# Designing an antibody against a DUF2190 family protein

Target, a DUF2190 family protein from Negativicutes: MATAKYIQRGETIDYTPQNDTGYLEVVPLASCIGVATEAIEKGKTGAVSLVGVYELPAATGLAIDVGDAVYWSKSDSCINKTAASNTPAGIAVAAKAEAGTTVLVKIG

Starting antibody Fv: VH: QVQLVQSGAEVKKPGSSVKVSCKASGYTFTSYPMHWVRQAPGQGLEWIGVIVPYDDYIAYNQKFKGRATITADKSTSTAYMELSSLRSEDTAVYYCARLSYNSDDGYRAMDVWGQGTLVTVSS VL: QIQLTQSPSSLSASVGDRVTITCSASSSINSIYWYQQKPGKAPKAWIYKTSILESGVPSRFSGSGSGTDYTLTISSLQPEDFATYYCQQLRHLIATFGGGTKVEIK

Predicted complex (target, then binder):
Amino acid sequence: MATAKYIQRGETIDYTPQNDTGYLEVVPLASCIGVATEAIEKGKTGAVSLVGVYELPAATGLAIDVGDAVYWSKSDSCINKTAASNTPAGIAVAAKAEAGTTVLVKIG
Amino acid sequence: QVQLVQSGAEVKKPGSSVKVSCKASGYTFTSYPMHWVRQAPGQGLEWIGVIVPYDDYIAYNQKFKGRATITADKSTSTAYMELSSLRSEDTAVYYCARLSYNSDDGYRAMDVWGQGTLVTVSS
Amino acid sequence: QIQLTQSPSSLSASVGDRVTITCSASSSINSIYWYQQKPGKAPKAWIYKTSILESGVPSRFSGSGSGTDYTLTISSLQPEDFATYYCQQLRHLIATFGGGTKVEIK
């Protein structure tokens, strides 16, 4: 009885933020992150990508290996490796040295 | 023994530039962010910018965009902050400060500060 | 662009008083840092991540808050606590300081 209806490929979604959201800003969702592909005014609908490899801010003092599960910290506005209280972001696709400031993350 | 030792006080004329140095010792210079903060007489703390010497990440307070230049010399473990087009309101004590971290807590605070460098801008 | 507003800008209190300093952010942030500064000295790190005391900070100090509103509390003010206190937010590596709260002897 229950059936599915195809809508789209699902690489991007329409999203209505509660705060102004800048181009390429990380958008934390319930169980994943997206990246805004355009600036989106508070209360307006715009495009958020759920796929791709992005260079994201990452915690200094933390080494990350290729394949590590990584998380977005709202409190620090960066990627870390701690699941608790953070949003799943995806996996690291390149190593990050402990002192480095960014990490390459495959979201989606 | 973690120390940040800054260059000495300077008296400058309006329109000139100043370059303050901050020599780090007792830790791995490239592994920690270095912040610059100033304090005008009787006023609060004002963030200028940051450098991470490991990968030369640099960011500035927008107020100082175009006037401040932050650099580091890894071979001497020394950070520099240059402020150009000086005005009387740039009279302040300029601090360098290391941002500490640990893997359990992420960032901590600016835990080690230099002694400060008084820059006086007067005609 | 986050702005931090501290209240009050100054206060007078007696030894033994309970003192509360507030720090309000212009939009929601996740944590706050606190610094103590005495005249002629560089600031000292005091509280990080809203509520964690730096080493050597007396247990009469505490921090709390979430969203836009954060506090530093001194449960029983001591003579050595007369200083200026600054809040600071850190978003990745971008910092903003509050205007400071001077705590003076009454």
């Amino acid at each position: 009885m229950a059936t599915a209806k195809y809508i789209q490929r699902g690489e991007t979604i329409d999203y209505t933020p509660q705060n102004d959201t800048g181009y390429l800003e990380v958008v934390p969702l319930a169980s994943c992150i997206g990246v805004a592909t355009e600036a989106i005014e508070k209360g307006k609908t715009g495009a958020v990508s759920l796929v791709g490899v992005y260079e994201l801010p990452a915690a200094t003092g933390l080494a990350i290996d290729v394949g590590d599960a990584v998380y977005w910290s709202k409190s620090d506005s960066c990627i870390n490796k701690t699941a608790a209280s953070n949003t799943p972001a995806g996996i690291a696709v390149a190593a990050k040295a402990e002192a480095g400031t960014t990490v390459l993350v495959k979201i989606g | 023994q973690v120390q940040l030792v800054q260059s000495g006080a300077e008296v400058k004329k309006p329109g000139s530039s100043v370059k303050v140095s901050c020599k780090a010792s007792g830790y791995t210079f490239t592994s920690y962010p270095m912040h610059w903060v100033r304090q005008a007489p009787g006023q609060g703390l004002e963030w200028i910018g940051v450098i991470v010497p490991y990968d030369d990440y640099i960011a500035y307070n927008q107020k100082f965009k175009g006037r401040a230049t932050i650099t580091a010399d890894k071979s001497t473990s020394t950070a520099y902050m240059e402020l150009s087009s000086l005005r009387s309101e740039d009279t302040a004590v300029y601090y360098c400060a290391r941002l500490s971290y640990n893997s359990d807590d992420g960032y901590r605070a600016m835990d080690v500060w230099g002694q400060g460098t008084l820059v006086t801008v007067s005609s | 662009q986050i702005q931090l507003t501290q209240s009050p800008s100054s206060l007078s209190a007696s030894v033994g008083d309970r003192v509360t300093i507030t720090c309000s952010a212009s939009s929601s942030i996740n944590s706050i840092y606190w610094y103590q500064q005495k005249p002629g000295k560089a600031p000292k790190a005091w509280i990080y991540k809203t509520s964690i005391l730096e080493s050597g900070v007396p247990s009469r100090f505490s921090g709390s808050g979430s969203g836009t509103d954060y506090t530093l509390t001194i449960s029983s003010l001591q003579p050595e606590d007369f200083a200026t206190y600054y809040c600071q937010q850190l978003r990745h590596l971008i910092a903003t300081f509050g205007g400071g709260t001077k705590v003076e002897i009454k």

Binder residues carry H: (heavy chain) or L: (light chain), and target residues have no prefix. Numbering is sequential along each chain.

The site consists of target loops around T60, K74–D76 and A97–T101, together with strand residues P57, S77 and C78. All structures and effects on binding described here come from computation, not experiment. Each trial alters the best design so far, called the template.

## Trial 1

Q: H:S103 in CDR-H3 has no lasting target contact, and L:L90 in CDR-L3 grazes S75. Does H:S103Y/L:L90T tend to improve or spoil binding?

A: It is predicted to improve it, and both changes enter the template. H:Y103 rests against A59 and L62, while L:T90 grazes D76. The binder shifts, and H:R108 gains a hydrogen bond to T60. The ring plausibly helps by covering nonpolar surface beyond serine's reach, though neither change is tested alone.

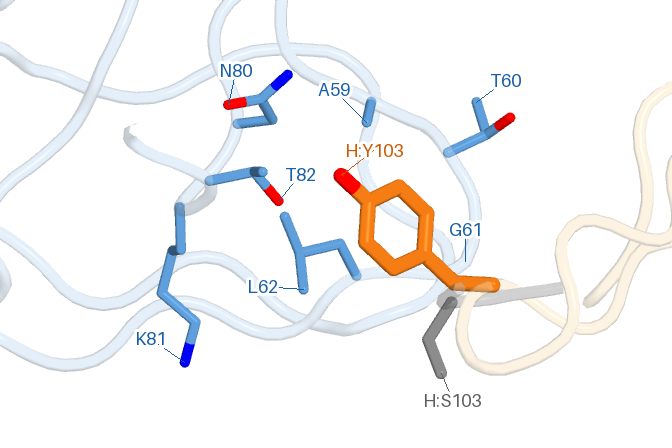
H:S103Y near A59, L62 and T82, with the old side chain gray, the new one orange and target residues blue. Here and below, any dashes link polar atoms that lie close in one sampled model; the text counts only contacts that most of the models share.

## Trial 2

Q: H:N102 in CDR-H3 makes no persistent contact with the target. Would H:N102D make the binder better?

A: Probably not; predicted binding is far worse, and the template stands. The aspartate finds no partner either, but the binder moves, separating H:R108 from T60 and L:R91 from S75, while H:Y107 gains hydrogen bonds to T60. The added charge may act indirectly, through loop shape.

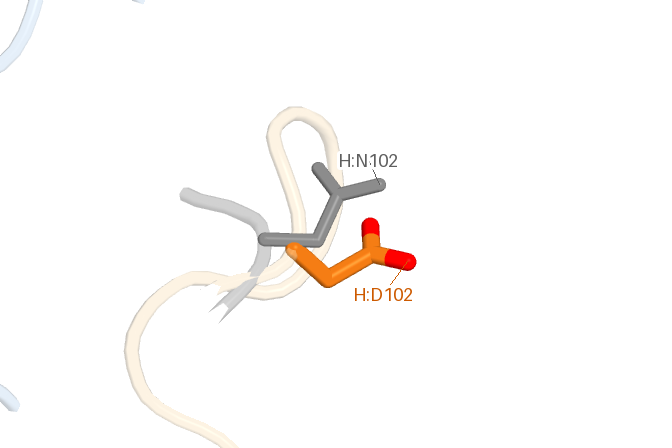
H:N102D, with the old binder overlaid on the new pose and no target residue near enough to draw.

## Trial 3

Q: L:N30 in CDR-L1 touches S75. L:R91 in CDR-L3 lies along S75–S77 and hydrogen-bonds to the S75 backbone. Would L:N30Y/L:R91D hurt how this binder sticks?

A: Yes, it is predicted to hurt, so the template is unchanged. L:Y30 meets K74, but L:D91 only brushes S77, and L:H92 loses its hydrogen bond to the T101 backbone. A short acid may replace arginine poorly near acidic D76 in this setting, although the two effects cannot be separated.

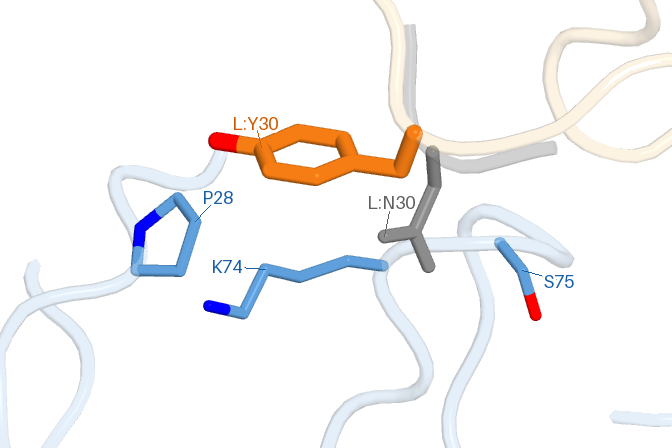
L:N30Y near P28, K74 and S75, with the old binder overlaid on the new pose.

## Trial 4

Q: H:Y54 in CDR-H2 lies against A97, A99 and G100. How would you characterise binding after H:Y54A?

A: Severely impaired, in the prediction, and the change is dropped. The variant cannot be placed reliably on the target. Alanine and glycine leave this target loop open to a broad, flat ring, and a methyl group probably cannot cover the same surface.

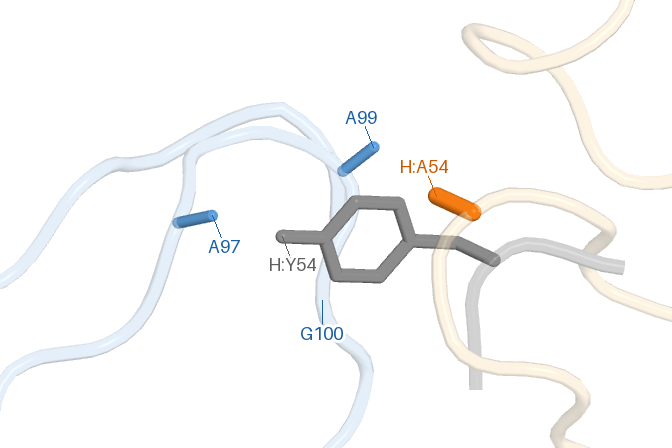
H:Y54A beside A97, A99 and G100.

## Trial 5

Q: H:S31 in CDR-H1 grazes A99, and H:Y101 in CDR-H3 covers T60 and G61. Does H:S31M/H:Y101T leave binding intact?

A: No, modelled binding weakens, and the template stays. H:M31 rests on A99 and H:T101 hydrogen-bonds to the T60 backbone, while H:R108 loses its bond to T60. The new contacts may not repay the loss of the ring, but either change could be responsible.

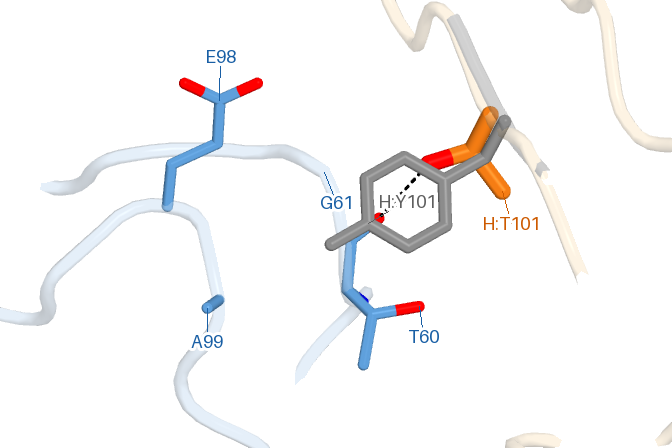
H:Y101T near T60, G61, E98 and A99.

## Trial 6

Q: H:Y57 in CDR-H2 touches T101, while L:R91 spans S75–S77. Is H:Y57R/L:R91S likely to improve or spoil binding?

A: It seems to do neither in the model, and is not adopted. H:R57 still touches T101, and L:S91 hydrogen-bonds to the D76 backbone. Arginine's long stem may stand in for the ring while serine keeps a hold on the loop, though opposing effects could also cancel.

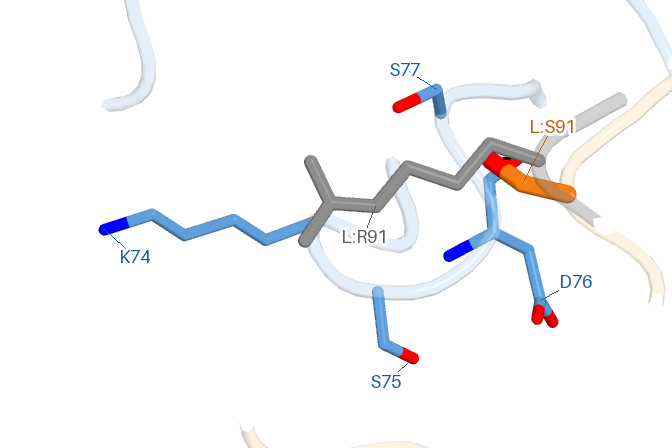
L:R91S beside K74, S75, D76 and S77.

## Trial 7

Q: H:D105 in CDR-H3 has no regular partner on the target. Would H:D105Y make a better binder?

A: Probably not; computed binding is worse, so the aspartate stays. The tyrosine also fails to engage, and hydrogen bonds from H:R108 to T60 and from L:H92 to the T101 backbone disappear. Direct contacts at the changed position do not explain the result.

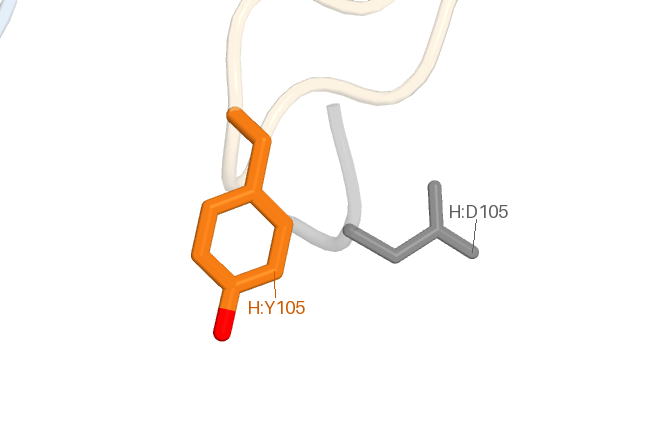
H:D105Y, with the old binder overlaid on the new pose and no target residue within drawing range.

## Trial 8

Q: L:R91 runs along S75–S77, bonding to the S75 backbone. Would L:R91N hurt the binder's grip?

A: Yes, it is expected to, and the template is kept. L:N91 scarcely reaches S77, although H:Y103 gains contacts with N80 and T82. On this template, a hold on S75 or D76 seems useful: arginine and serine provide one, whereas asparagine and aspartate do not.

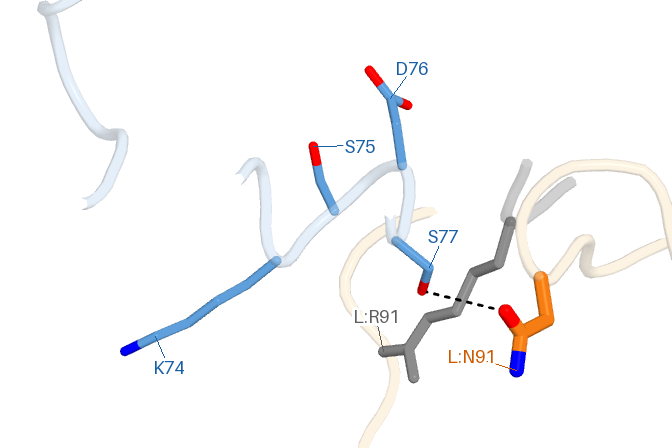
L:R91N beside K74, S75, D76 and S77.

## Trial 9

Q: H:Y54 covers A97, A99 and G100, and L:L93 in CDR-L3 touches T60. What is the binding outcome of H:Y54G/L:L93I?

A: Greatly impaired binding is predicted, and the pair is discarded. H:G54 only skims A99, and L:I93 only skims T101. Given trial 4, the missing ring is the likeliest cause, though the isoleucine may contribute.

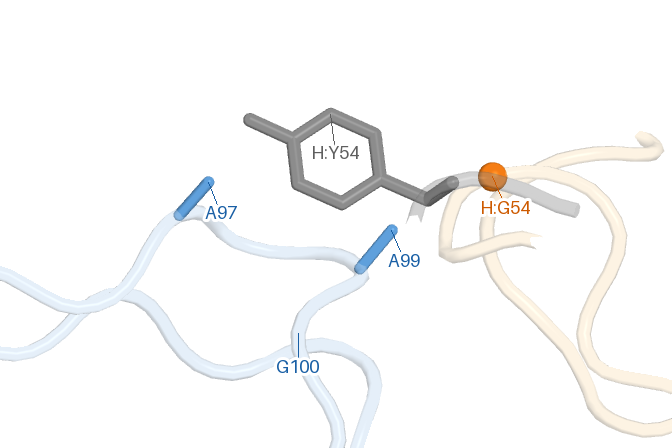
H:Y54G beside A97, A99 and G100.

## Trial 10

Q: H:Y57 touches T101, and H:Y103 sits against A59 and L62. Does H:Y57K/H:Y103S leave binding intact?

A: No, it impairs predicted binding, so both tyrosines remain. H:K57 keeps the T101 contact, but H:S103 merely brushes G61, L62 and E98. Since trial 6 appears to tolerate a long basic residue at H:57, losing the ring at H:103 is the more plausible cause, consistent with trial 1.

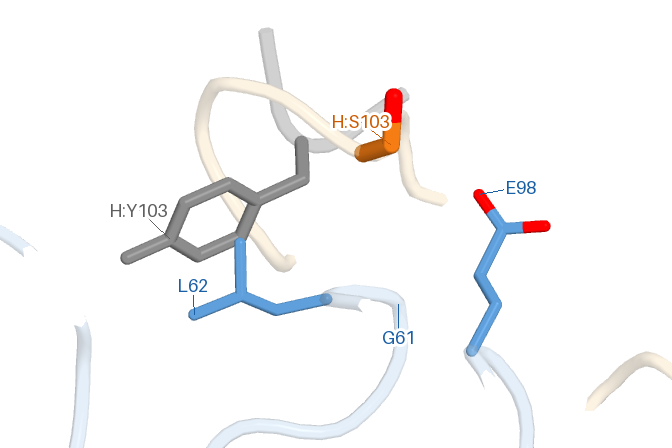
H:Y103S near G61, L62 and E98, with the old binder overlaid on the new pose.

## Trial 11

Q: H:Y54 rests on A97, A99 and G100, and L:R91 on S75–S77. Would H:Y54T/L:R91I tend to improve or spoil binding?

A: It is predicted to spoil it badly, and the template stands. No dependable bound arrangement emerges. Threonine is probably another inadequate substitute for the ring, and isoleucine's side chain cannot form hydrogen bonds, so both may matter.

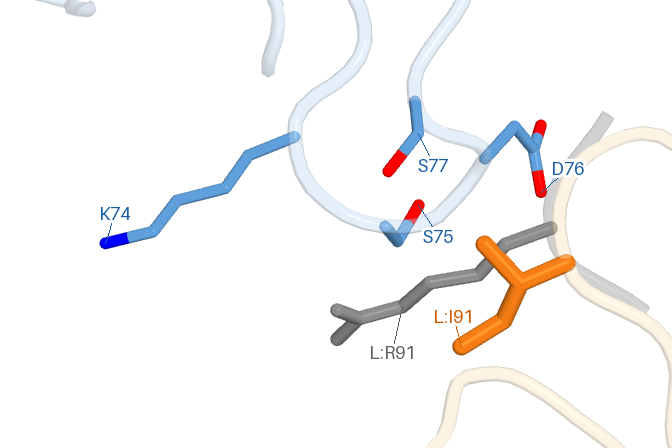
L:R91I beside K74, S75, D76 and S77.

## Trial 12

Q: L:H92 in CDR-L3 sits against P57 and C78 and hydrogen-bonds to the backbones of A58, D76 and T101. Would L:H92Y make the binder better?

A: Probably, yes: predicted binding improves, and the change joins the template. L:Y92 keeps the P57 and C78 contacts and the bonds to D76 and T101. It loses the A58 bond but now presses against A58 and T101. The larger ring likely fills this space better while still offering a polar group.

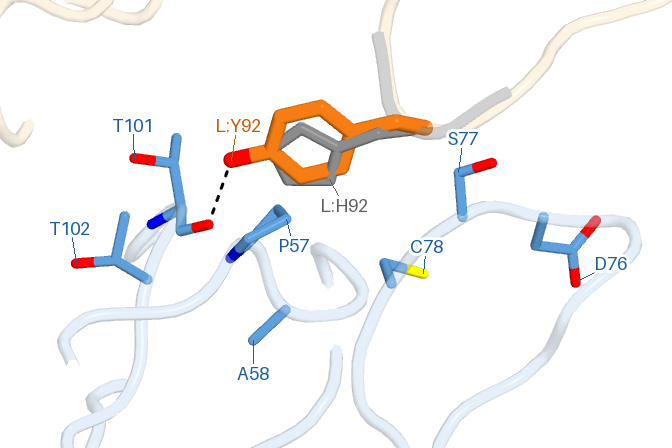
L:H92Y among P57, A58, D76, C78 and T101.

## Trial 13

Q: H:D55 in CDR-H2 hydrogen-bonds to the side chain and backbone of T101, and H:Y101 covers T60 and G61. Would H:D55L/H:Y101T hurt how the binder sticks?

A: Yes, the predicted loss is large, and neither change is kept. The binder's placement becomes uncertain. Leucine cannot accept aspartate's hydrogen bonds, which may explain why this pair fares worse than the one containing H:Y101T in trial 5.

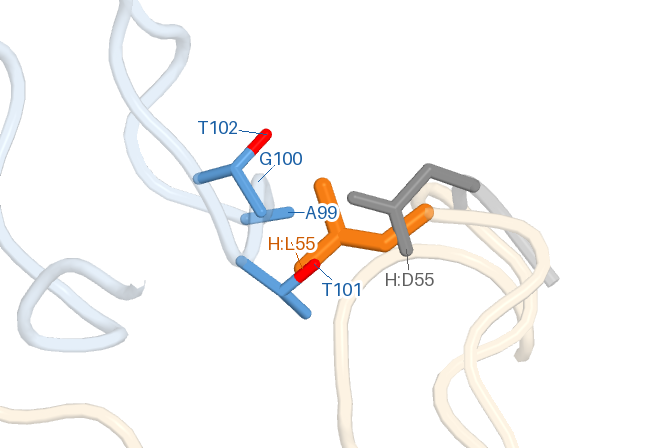
H:D55L near A99, G100, T101 and T102, with the variant overlaid on the earlier design's pose.

## Trial 14

Q: H:S31 makes only glancing contact with A99. How would you characterise binding after H:S31N?

A: Essentially unchanged in the model, so serine stays. Asparagine likewise just grazes A99, suggesting that a small polar residue contributes little at this edge of the site.

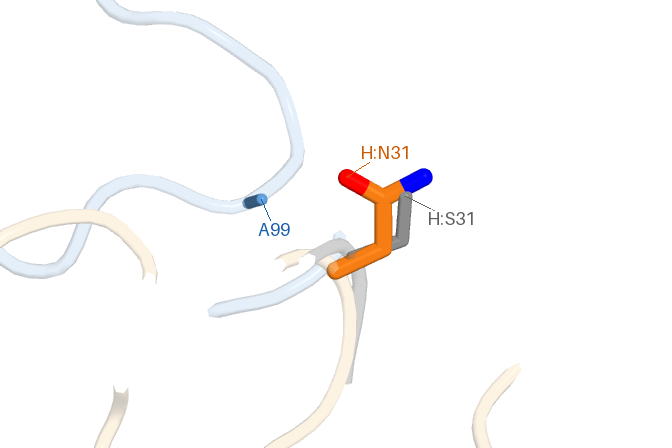
H:S31N beside A99.

## Trial 15

Q: L:N30 now hydrogen-bonds to S75 and D76, while L:R91 lies along S75–S77 and bonds to the S75 backbone. Does L:N30Y/L:R91D leave binding intact?

A: Yes, and it is predicted to improve it, so both changes enter the template. L:Y30 covers K74 and S75, while L:D91 only brushes S77. The binder shifts, bringing H:V52 against T60 and H:Y101 against A59, and the H:Y103 backbone bonds to T82, though H:R108 and L:L93 lose contacts with T60.

The same pair fares worse in trial 3, whose template differs only in lacking L:H92Y. That tyrosine may support a pose in which arginine's contacts are dispensable.

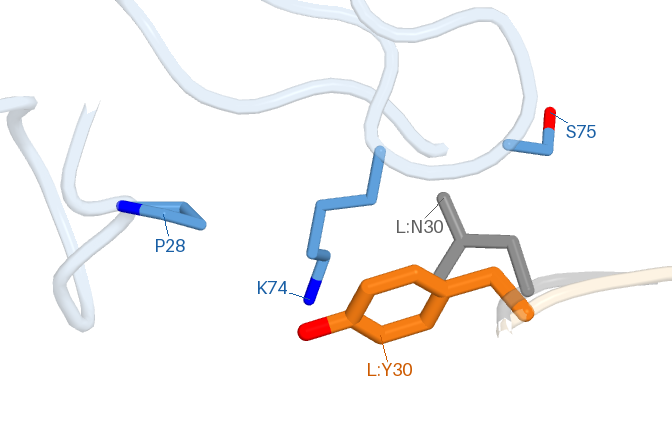
L:N30Y beside P28, K74 and S75, with the old binder overlaid on the new pose.

## Trial 16

Q: L:Y30 covers K74 and S75. L:Y92 touches P57, A58 and C78 and hydrogen-bonds to the A58 and T101 backbones. Does L:Y30V/L:Y92F tend to improve or spoil binding?

A: It tends to spoil modelled binding, and the template is retained. L:V30 still touches K74 and S75. L:F92 keeps the packing and adds S77, but the backbone bonds vanish. The missing hydroxyl is a likely cause, though valine's smaller surface may also count.

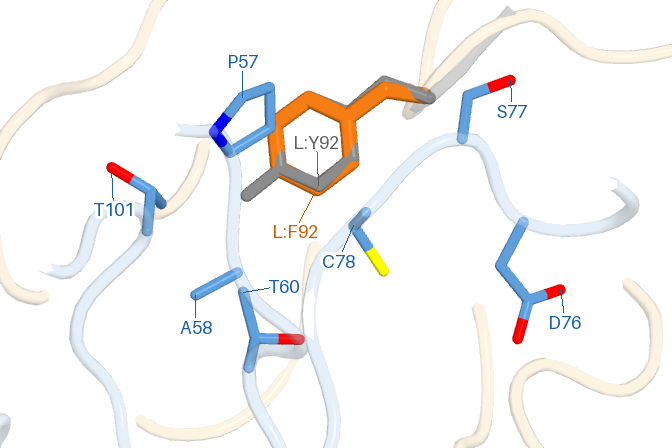
L:Y92F among P57, A58, S77, C78 and T101.

## Trial 17

Q: H:S31 grazes T60 and A99, and H:Y101 rests on A59 and G61. Would H:S31L/H:Y101F make the binder better?

A: Probably not; predicted binding is worse, and the pair is dropped. H:L31 meets E98 and A99, and H:F101 covers A59–G61, but H:Y103 loses its backbone bond to T82. Extra nonpolar contact, partly beside charged E98, may not offset that loss.

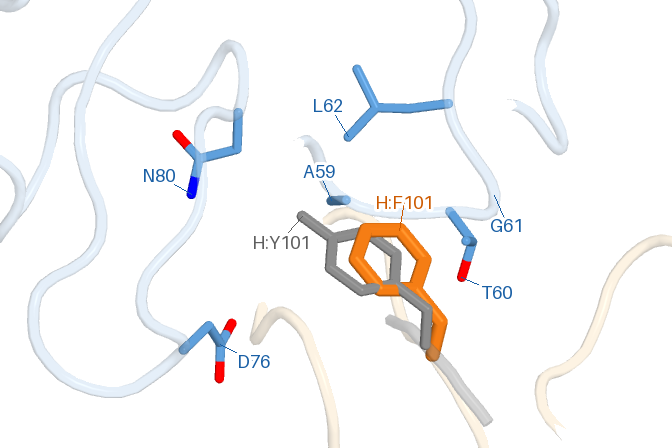
H:Y101F near A59, T60, G61 and L62.

## What this target wants

The best design comes from trial 15. It carries H:S103Y/L:N30Y/L:L90T/L:R91D/L:H92Y and is predicted to bind far better than the start, with a confidently modelled interface.

Final sequence: VH: QVQLVQSGAEVKKPGSSVKVSCKASGYTFTSYPMHWVRQAPGQGLEWIGVIVPYDDYIAYNQKFKGRATITADKSTSTAYMELSSLRSEDTAVYYCARLSYNYDDGYRAMDVWGQGTLVTVSS VL: QIQLTQSPSSLSASVGDRVTITCSASSSIYSIYWYQQKPGKAPKAWIYKTSILESGVPSRFSGSGSGTDYTLTISSLQPEDFATYYCQQTDYLIATFGGGTKVEIK

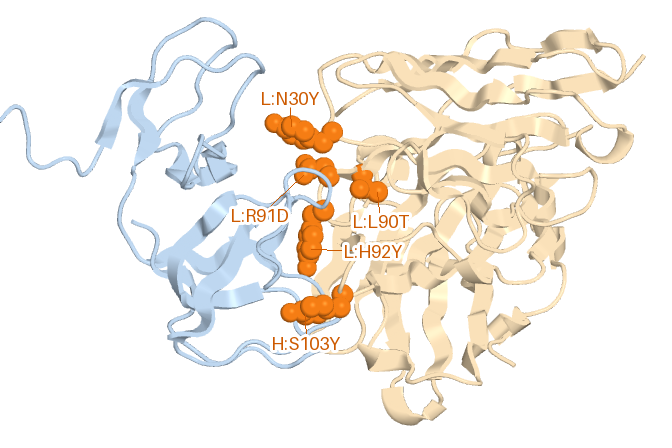
The final complex, with the target pale blue, the binder pale orange and side chains that differ from the start as orange spheres.

The predictions favor tyrosines laid against small residues and exposed backbone. The clearest cases are H:Y54 over A97, A99 and G100, and L:Y92, which combines packing at P57 and C78 with hydrogen bonds to the target backbone. Paired changes also support H:Y101 at A59 and G61, H:Y103 at L62, and L:Y30 at K74 and S75, although L:Y30 with L:D91 is favored only once L:Y92 is present.

Among polar contacts, the predictions favor keeping a hydrogen-bond acceptor at H:55 for T101. H:Y107 bonds to T60 and L:K49 forms a salt bridge with D76, but neither is tested.

They argue against shrinking H:54, making H:55 nonpolar, or assuming that noncontacting CDR-H3 residues such as H:N102 and H:D105 are free to vary. Larger nonpolar residues at H:31 show no benefit in the pairs tried.